# Designing a minibinder against a DUF4188 domain-containing protein from Croceimicrobium

Target sequence: MYVSVTSFLVKSPWANLLFQMHAMTSFMQARKSKGILKTETFSPFRKVYSTLTHWESKEDMIRFRNSGAHLKAMKASAKMGHGITTGWETETYVNREYALERLHSEKGSLISENVPKNRLVASRPKSI

Starting binder: RDDDDDDDEDDEDEEIFVIFIRFFQIIDDLLDRMKKNGGSEEDEKALDAVLKEYYYYVLFLLSR

A model of the two together, with the target as the first chain:
């Protein structure tokens, strides 16, 4: 079983509306994806949206991630804000609190490819 | 104090965040029910209605 957790900080009220349009279509895609086991969407902090998903395999998650509405969302992500993500193999379902702790204590990967590597140190997430 | 205006705007944004999370929860519960029931016509109509309400809410916020 593969678990994936992502936190996305929206950068403005207008970016939030664009994000919500992408988020709903991506959510519907995930719920219909092969290998999806569980989906959770929550807001752990102001302007931050988090998604926790459990998949039968990492391959199923990657297929979802790189297609359809979610692919569109990733292409638009730099316009909407900043995100971090991580994932790992697990034998048991992971709760949102543990997943967030792991995401923030581990150096999660940046979602946006438009941020140069030398800007990673200067672009620190709030309260992480 | 300009930061006070931002705080008021942040309170409104937080309420909007909660509303969007509630939409996701309602839709998630409905999809779970449809998976268990095999997807009735009534459940499909309920899903269409909730999705319409969601997009109308987004459009309402855009018009402000």

All structures and binding changes here were predicted by computer for each variant, and none was measured.

## Trial 1: L61V + L62K

Two leucines near the end of the binder's third helix were replaced with valine and lysine. The starting design, which served as the template, had no reliable docking position, so neither leucine had known contacts.

The variant ranked worse and was dropped. It could not be placed reliably either, which left no structural explanation.

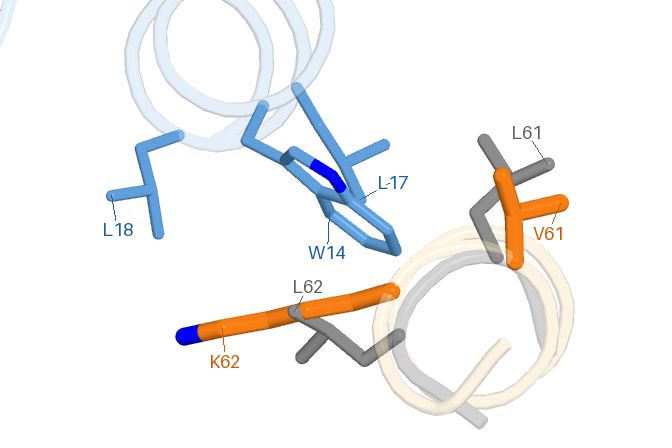
L61V + L62K near target W14, L17 and L18, with old side chains in gray, new ones in orange and target residues in blue. Dashes in these pictures mark polar contacts in a single prediction; the text follows the consensus of the predictions, so the two can differ.

## Trial 2: I27V + V58T

Binder I27 in helix 2 was shortened, and V58 in helix 3 became a polar residue of similar shape. Neither had an established partner.

Predicted affinity was lower, and the template stayed. Both substitutions reduced hydrophobic surface, but with the docking still uncertain, that was only a possible cause.

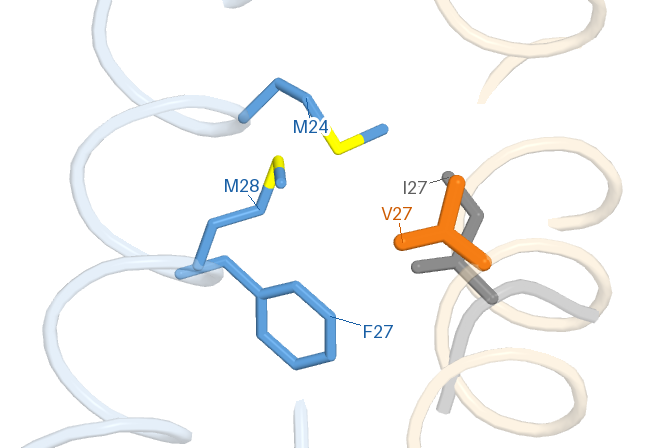
I27V beside target M24, F27 and M28.

## Trial 3: F17L + L47Y + L62G

The binder lost an aromatic ring in helix 2, while helix 3 gained a ring and a glycine. The original contacts were again unknown.

This was a poorer predicted binder, still without a dependable pose. Glycine tends to destabilize helices, though its effect could not be separated from the others.

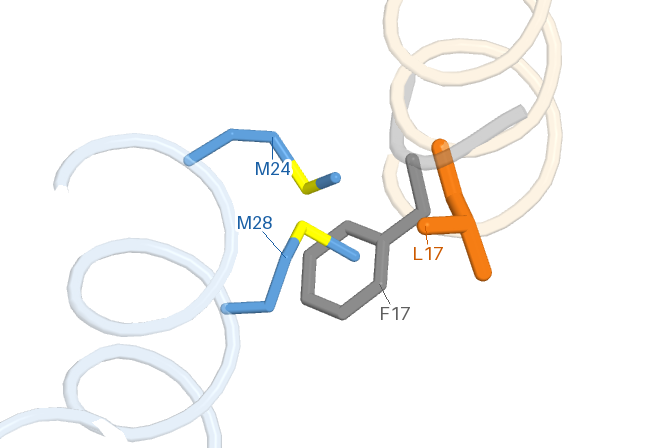
F17L, with target M24 and M28 drawn.

## Trial 4: L31F + Y55M

Binder L31 in helix 2 became aromatic, and Y55 in helix 3 became a flexible methionine. Neither old side chain could be assigned a target contact.

The pair was predicted to impair binding and was discarded. No trustworthy interface emerged to show why.

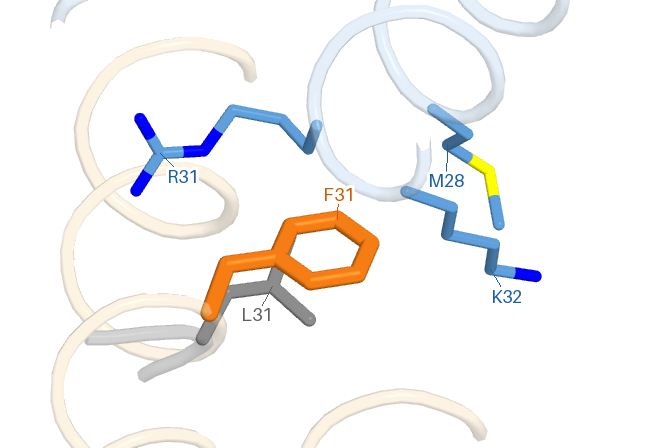
L31F next to target M28, R31 and K32.

## Trial 5: Y54H + R64L

Binder Y54 in helix 3 became a smaller, more polar histidine, and the terminal R64 became leucine. What they had touched was unknown.

The result ranked worse than the starting design, which remained the template. Its placement was too uncertain to interpret.

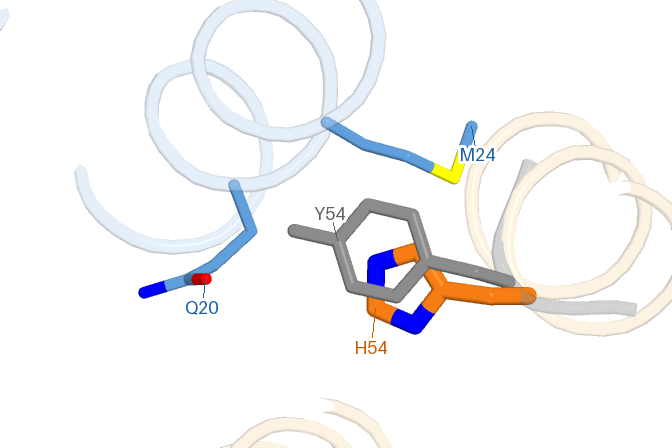
Y54H near target Q20 and M24.

## Trial 6: F24V + L61M

The bulky F24 in binder helix 2 was cut down to valine, and L61 in helix 3 became methionine. Neither had defined contacts beforehand.

Predicted affinity was far higher, and this variant became the template. It now docked convincingly, with V24 against target M24 and F27, and M61 against target L17. Perhaps the smaller valine let helix 2 settle onto the target's hydrophobic helical face, or the flexible methionine fitted better than leucine. Neither substitution was tested alone.

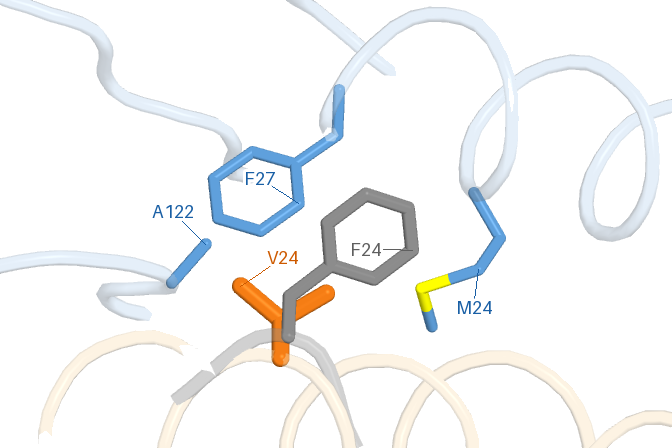
F24V with target M24, F27 and A122.

## Trial 7: D32E + Y54H

Binder D32 had formed a salt bridge with target R31, and Y54 had rested on target M24. The substitutions lengthened the acid and shrank the ring.

The variant was expected to be a much weaker binder and was rejected. It no longer docked reliably. Histidine may have covered the methionine poorly, or glutamate's extra carbon may have misaligned the salt bridge.

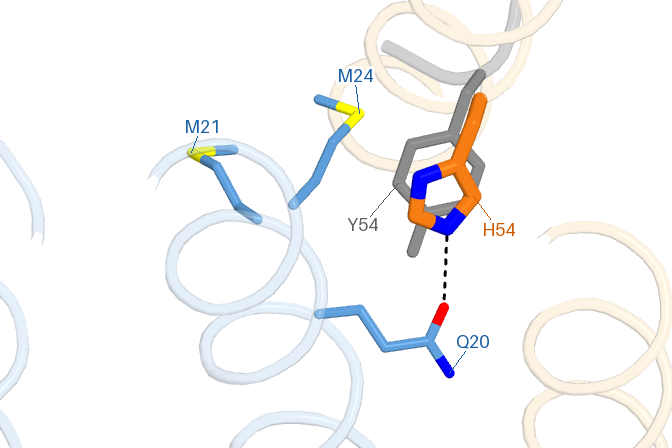
Y54H facing target Q20, M21 and M24.

## Trial 8: D29Q + Y54N

Binder D29 in helix 2 had no consistent target partner, whereas Y54 lay against target M24. Both became amides.

This pair ranked far worse than the template, and the defined pose disappeared. Y54N was the likelier cause, since it removed a contacting ring. Together with trial 7, it suggested that this spot needed a broad hydrophobic surface, although position 54 was never changed alone.

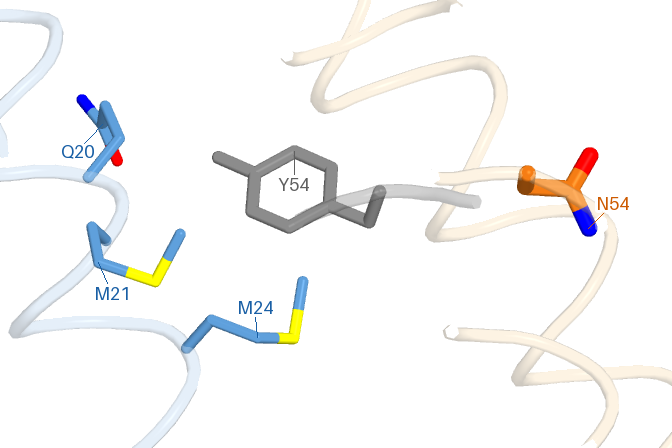
Y54N with target Q20, M21 and M24.

## Trial 9: D28W + V58I

Binder D28 had leaned on target F27 and paired with the charge of target R31, while V58 touched target M21. Both were enlarged.

The substitutions were predicted to impair binding severely and were not kept. No credible pose remained. Tryptophan removed the charge and probably crowded the site, though the bigger isoleucine could also have disturbed the fit.

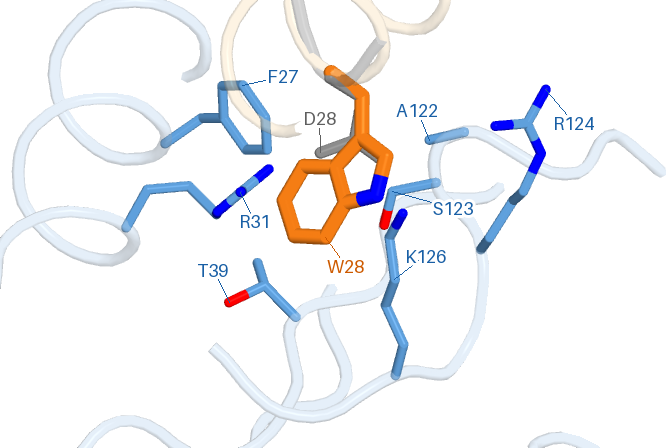
D28W among target residues including F27, R31 and R124.

## Trial 10: R1N + D10L

Both positions lay in binder loops. R1 had no lasting target contact, but D10 had rested on target R46 and formed salt bridges with target R46 and K47.

The variant was a better predicted binder and took over as the template. Neither N1 nor L10 held a contact with the target, so the contacts did not explain the gain. The salt bridges from D10 appeared dispensable, as exposed ion pairs on flexible segments often are.

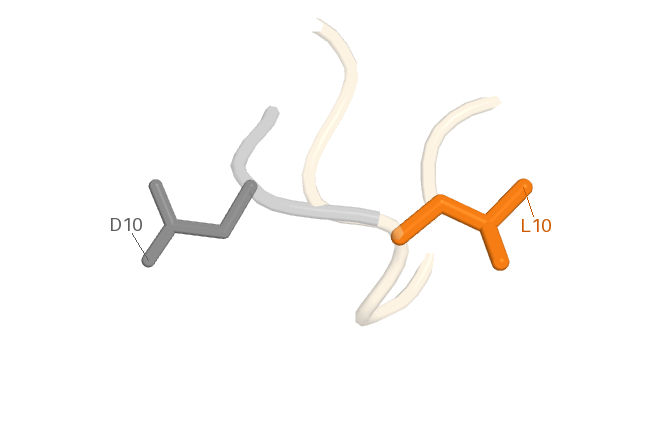
D10L, with no target residue close enough to be drawn.

## Trial 11: D5L + V24I

Binder D5 in helix 1 had not engaged the target consistently. V24, which gained a carbon here, had sat against target M24 and F27.

Predicted affinity was lower, so the template was unchanged. L5 found no partner and I24 kept valine's partners, but binder I21 lost its contact with target T41. The larger residue may have nudged helix 2, although either substitution could have been responsible.

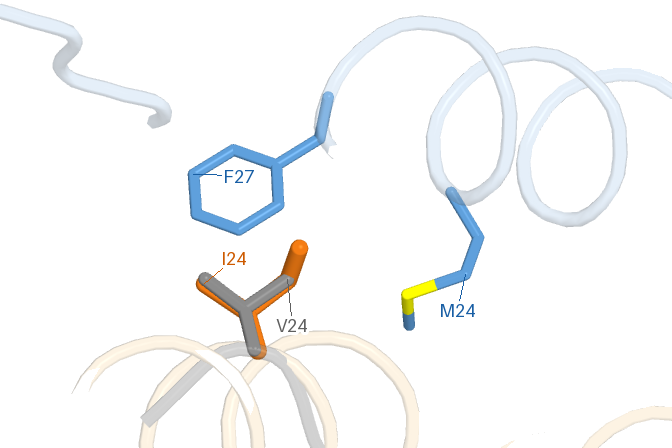
V24I against target M24 and F27.

## Trial 12: F17I + D28I + L62W

Binder F17 had covered target T41, F42, S43 and Y49. D28 had met target F27 and R31, and L62 had lain against target W14 and L17.

This was a far poorer predicted binder, with no reliable pose, and it was set aside. Losing the ring, losing the salt bridge and adding bulk at the end of helix 3 were all plausible causes.

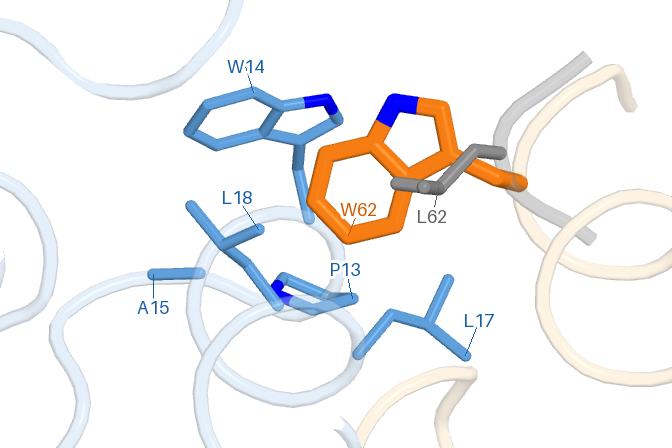
L62W near target residues including W14, L17 and L18.

## Trial 13: V24I + D28S

Binder V24 had touched target M24 and F27, while D28 touched target F27 and formed a salt bridge with target R31.

The variant ranked about the same, and the template was retained. I24 preserved the packing, and S28 made a hydrogen bond to target R31. A small polar group therefore seemed able to stand in for the acid. Isoleucine at 24 was tolerated here, so the decline in trial 11 may have depended on context.

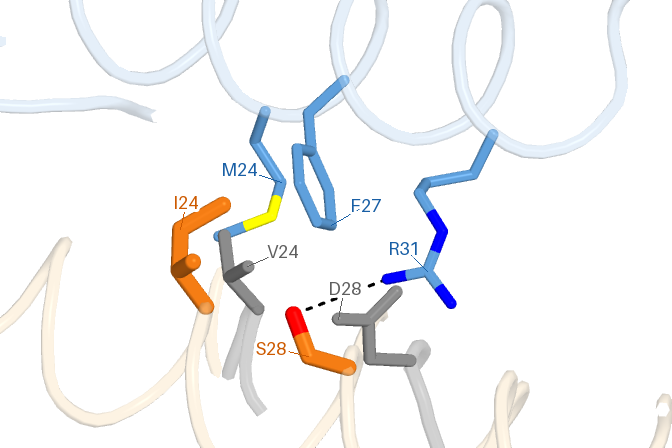
V24I + D28S beside target M24, F27 and R31.

## Trial 14: Y55H + M61S + L62I

All these substitutions fell in binder helix 3. Y55 had contacted target M21 and T25, M61 target L17, and L62 target W14 and L17.

Predicted affinity was much lower, and the variant was dropped. H55 kept only target M21, S61 no longer held on to the target, and I62 retained leucine's partners. Contacts shifted elsewhere too, with binder E12 and I16 leaving target P13. Removing the methionine's hydrophobic cover from target L17 was a plausible cause, though it was not isolated.

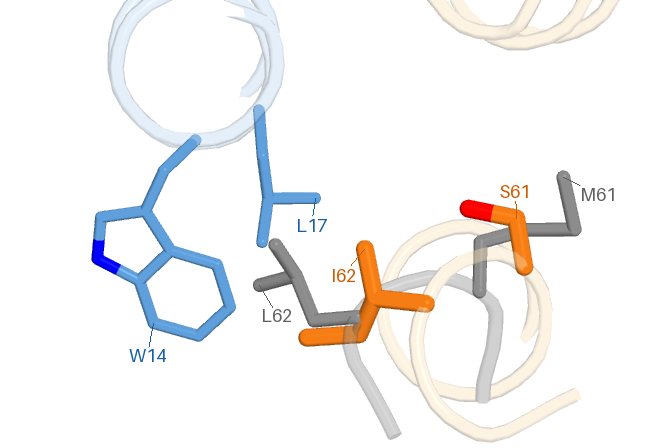
M61S + L62I near target W14 and L17.

## Trial 15: D5L + I21Q + L31F

Binder D5 had no regular partner. In helix 2, I21 had packed against target T41, and L31 against target R31.

The combination was expected to be a stronger binder and became the template. Q21 hydrogen-bonded to target T41, including its backbone, and F31 reached target K32 as well as R31. L5 stayed unengaged. Binder Y54 also gained target Q20, while F17 lost target T41.

An amide suits the polar groups of a strand, and an aromatic ring can lie along long basic side chains. Either might have helped, but D5L and L31F had each appeared in a lower-ranked variant, and no single substitution could be credited.

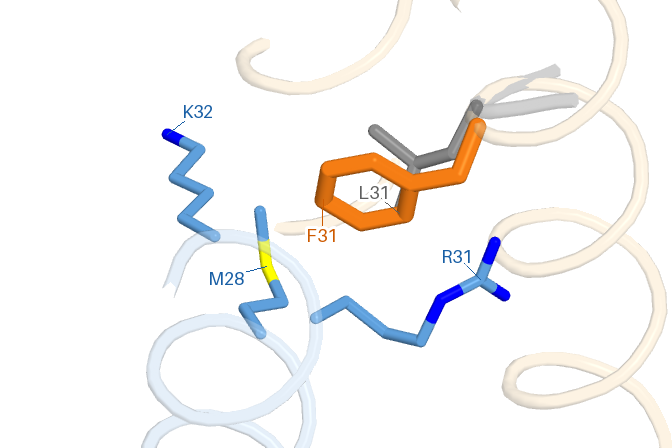
L31F alongside target M28, R31 and K32.

## Trial 16: E14D + Y55K

Binder E14 in helix 2 had no persistent contact, and Y55 had rested on target M21.

Predicted affinity was essentially unchanged, so the template stayed. D14 formed a salt bridge with target R46, and K55 still touched target M21, presumably through its hydrocarbon stem. Either both effects were small or they offset each other.

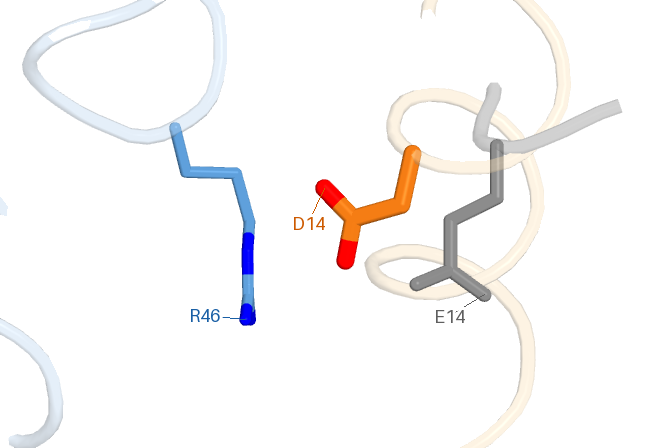
E14D with target R46.

## Trial 17: F17L + D28E + F31W

Binder F17 had contacted target F42, S43 and Y49. D28 had engaged target F27 and R31, and F31 had lain along target R31 and K32.

The variant ranked far worse and was rejected. Its docking became unreliable. Leucine may have filled the aromatic site poorly, in keeping with the decline whenever F17 was replaced, but the larger residues at 28 and 31 could also have crowded target R31.

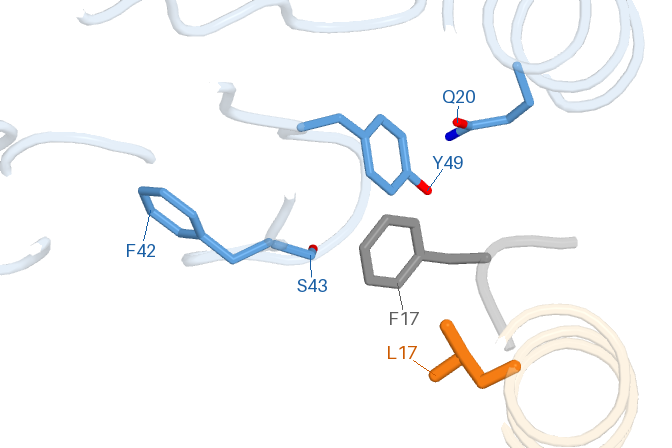
F17L near target Q20, F42, S43 and Y49.

## What this target wants from a binder

The best design came from trial 15 and carried R1N + D5L + D10L + I21Q + F24V + L31F + L61M. It was a far better predicted binder than the start, with a confidently modelled interface.

Its sequence: NDDDLDDDELDEDEEIFVIFQRFVQIIDDLFDRMKKNGGSEEDEKALDAVLKEYYYYVLFMLSR

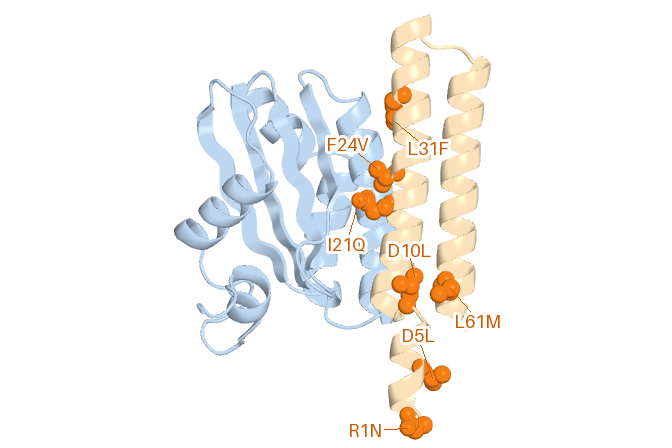
The final complex, with the target in pale blue, the binder in pale orange and side chains differing from the start as orange spheres.

The predictions favored a hydrophobic face formed by binder helices 2 and 3. Binder F20, V24, I27, L47 and L51 together covered target A23, M24, F27 and M28, with valine or possibly isoleucine preferred at 24. Binder Y54, V58, M61 and L62 continued that surface over target M24, M21, L17 and W14. Aromatic rings were favored at 54 and at 17, the latter against target F42 and Y49, while position 55 appeared to tolerate lysine.

Around this core, the favored design placed Q21 at target T41 for hydrogen bonding, and surrounded target R31 with F31 and the short acids D28 and D32. Serine also seemed acceptable at 28. Salt bridges to target R46 and K47 brought no clear predicted benefit.

The predictions disfavored variants with bulky residues at binder 24, 28 or 62, smaller polar residues at 54 or 61, or no ring at 17. Because substitutions always came in combinations, each of these preferences remained an inference.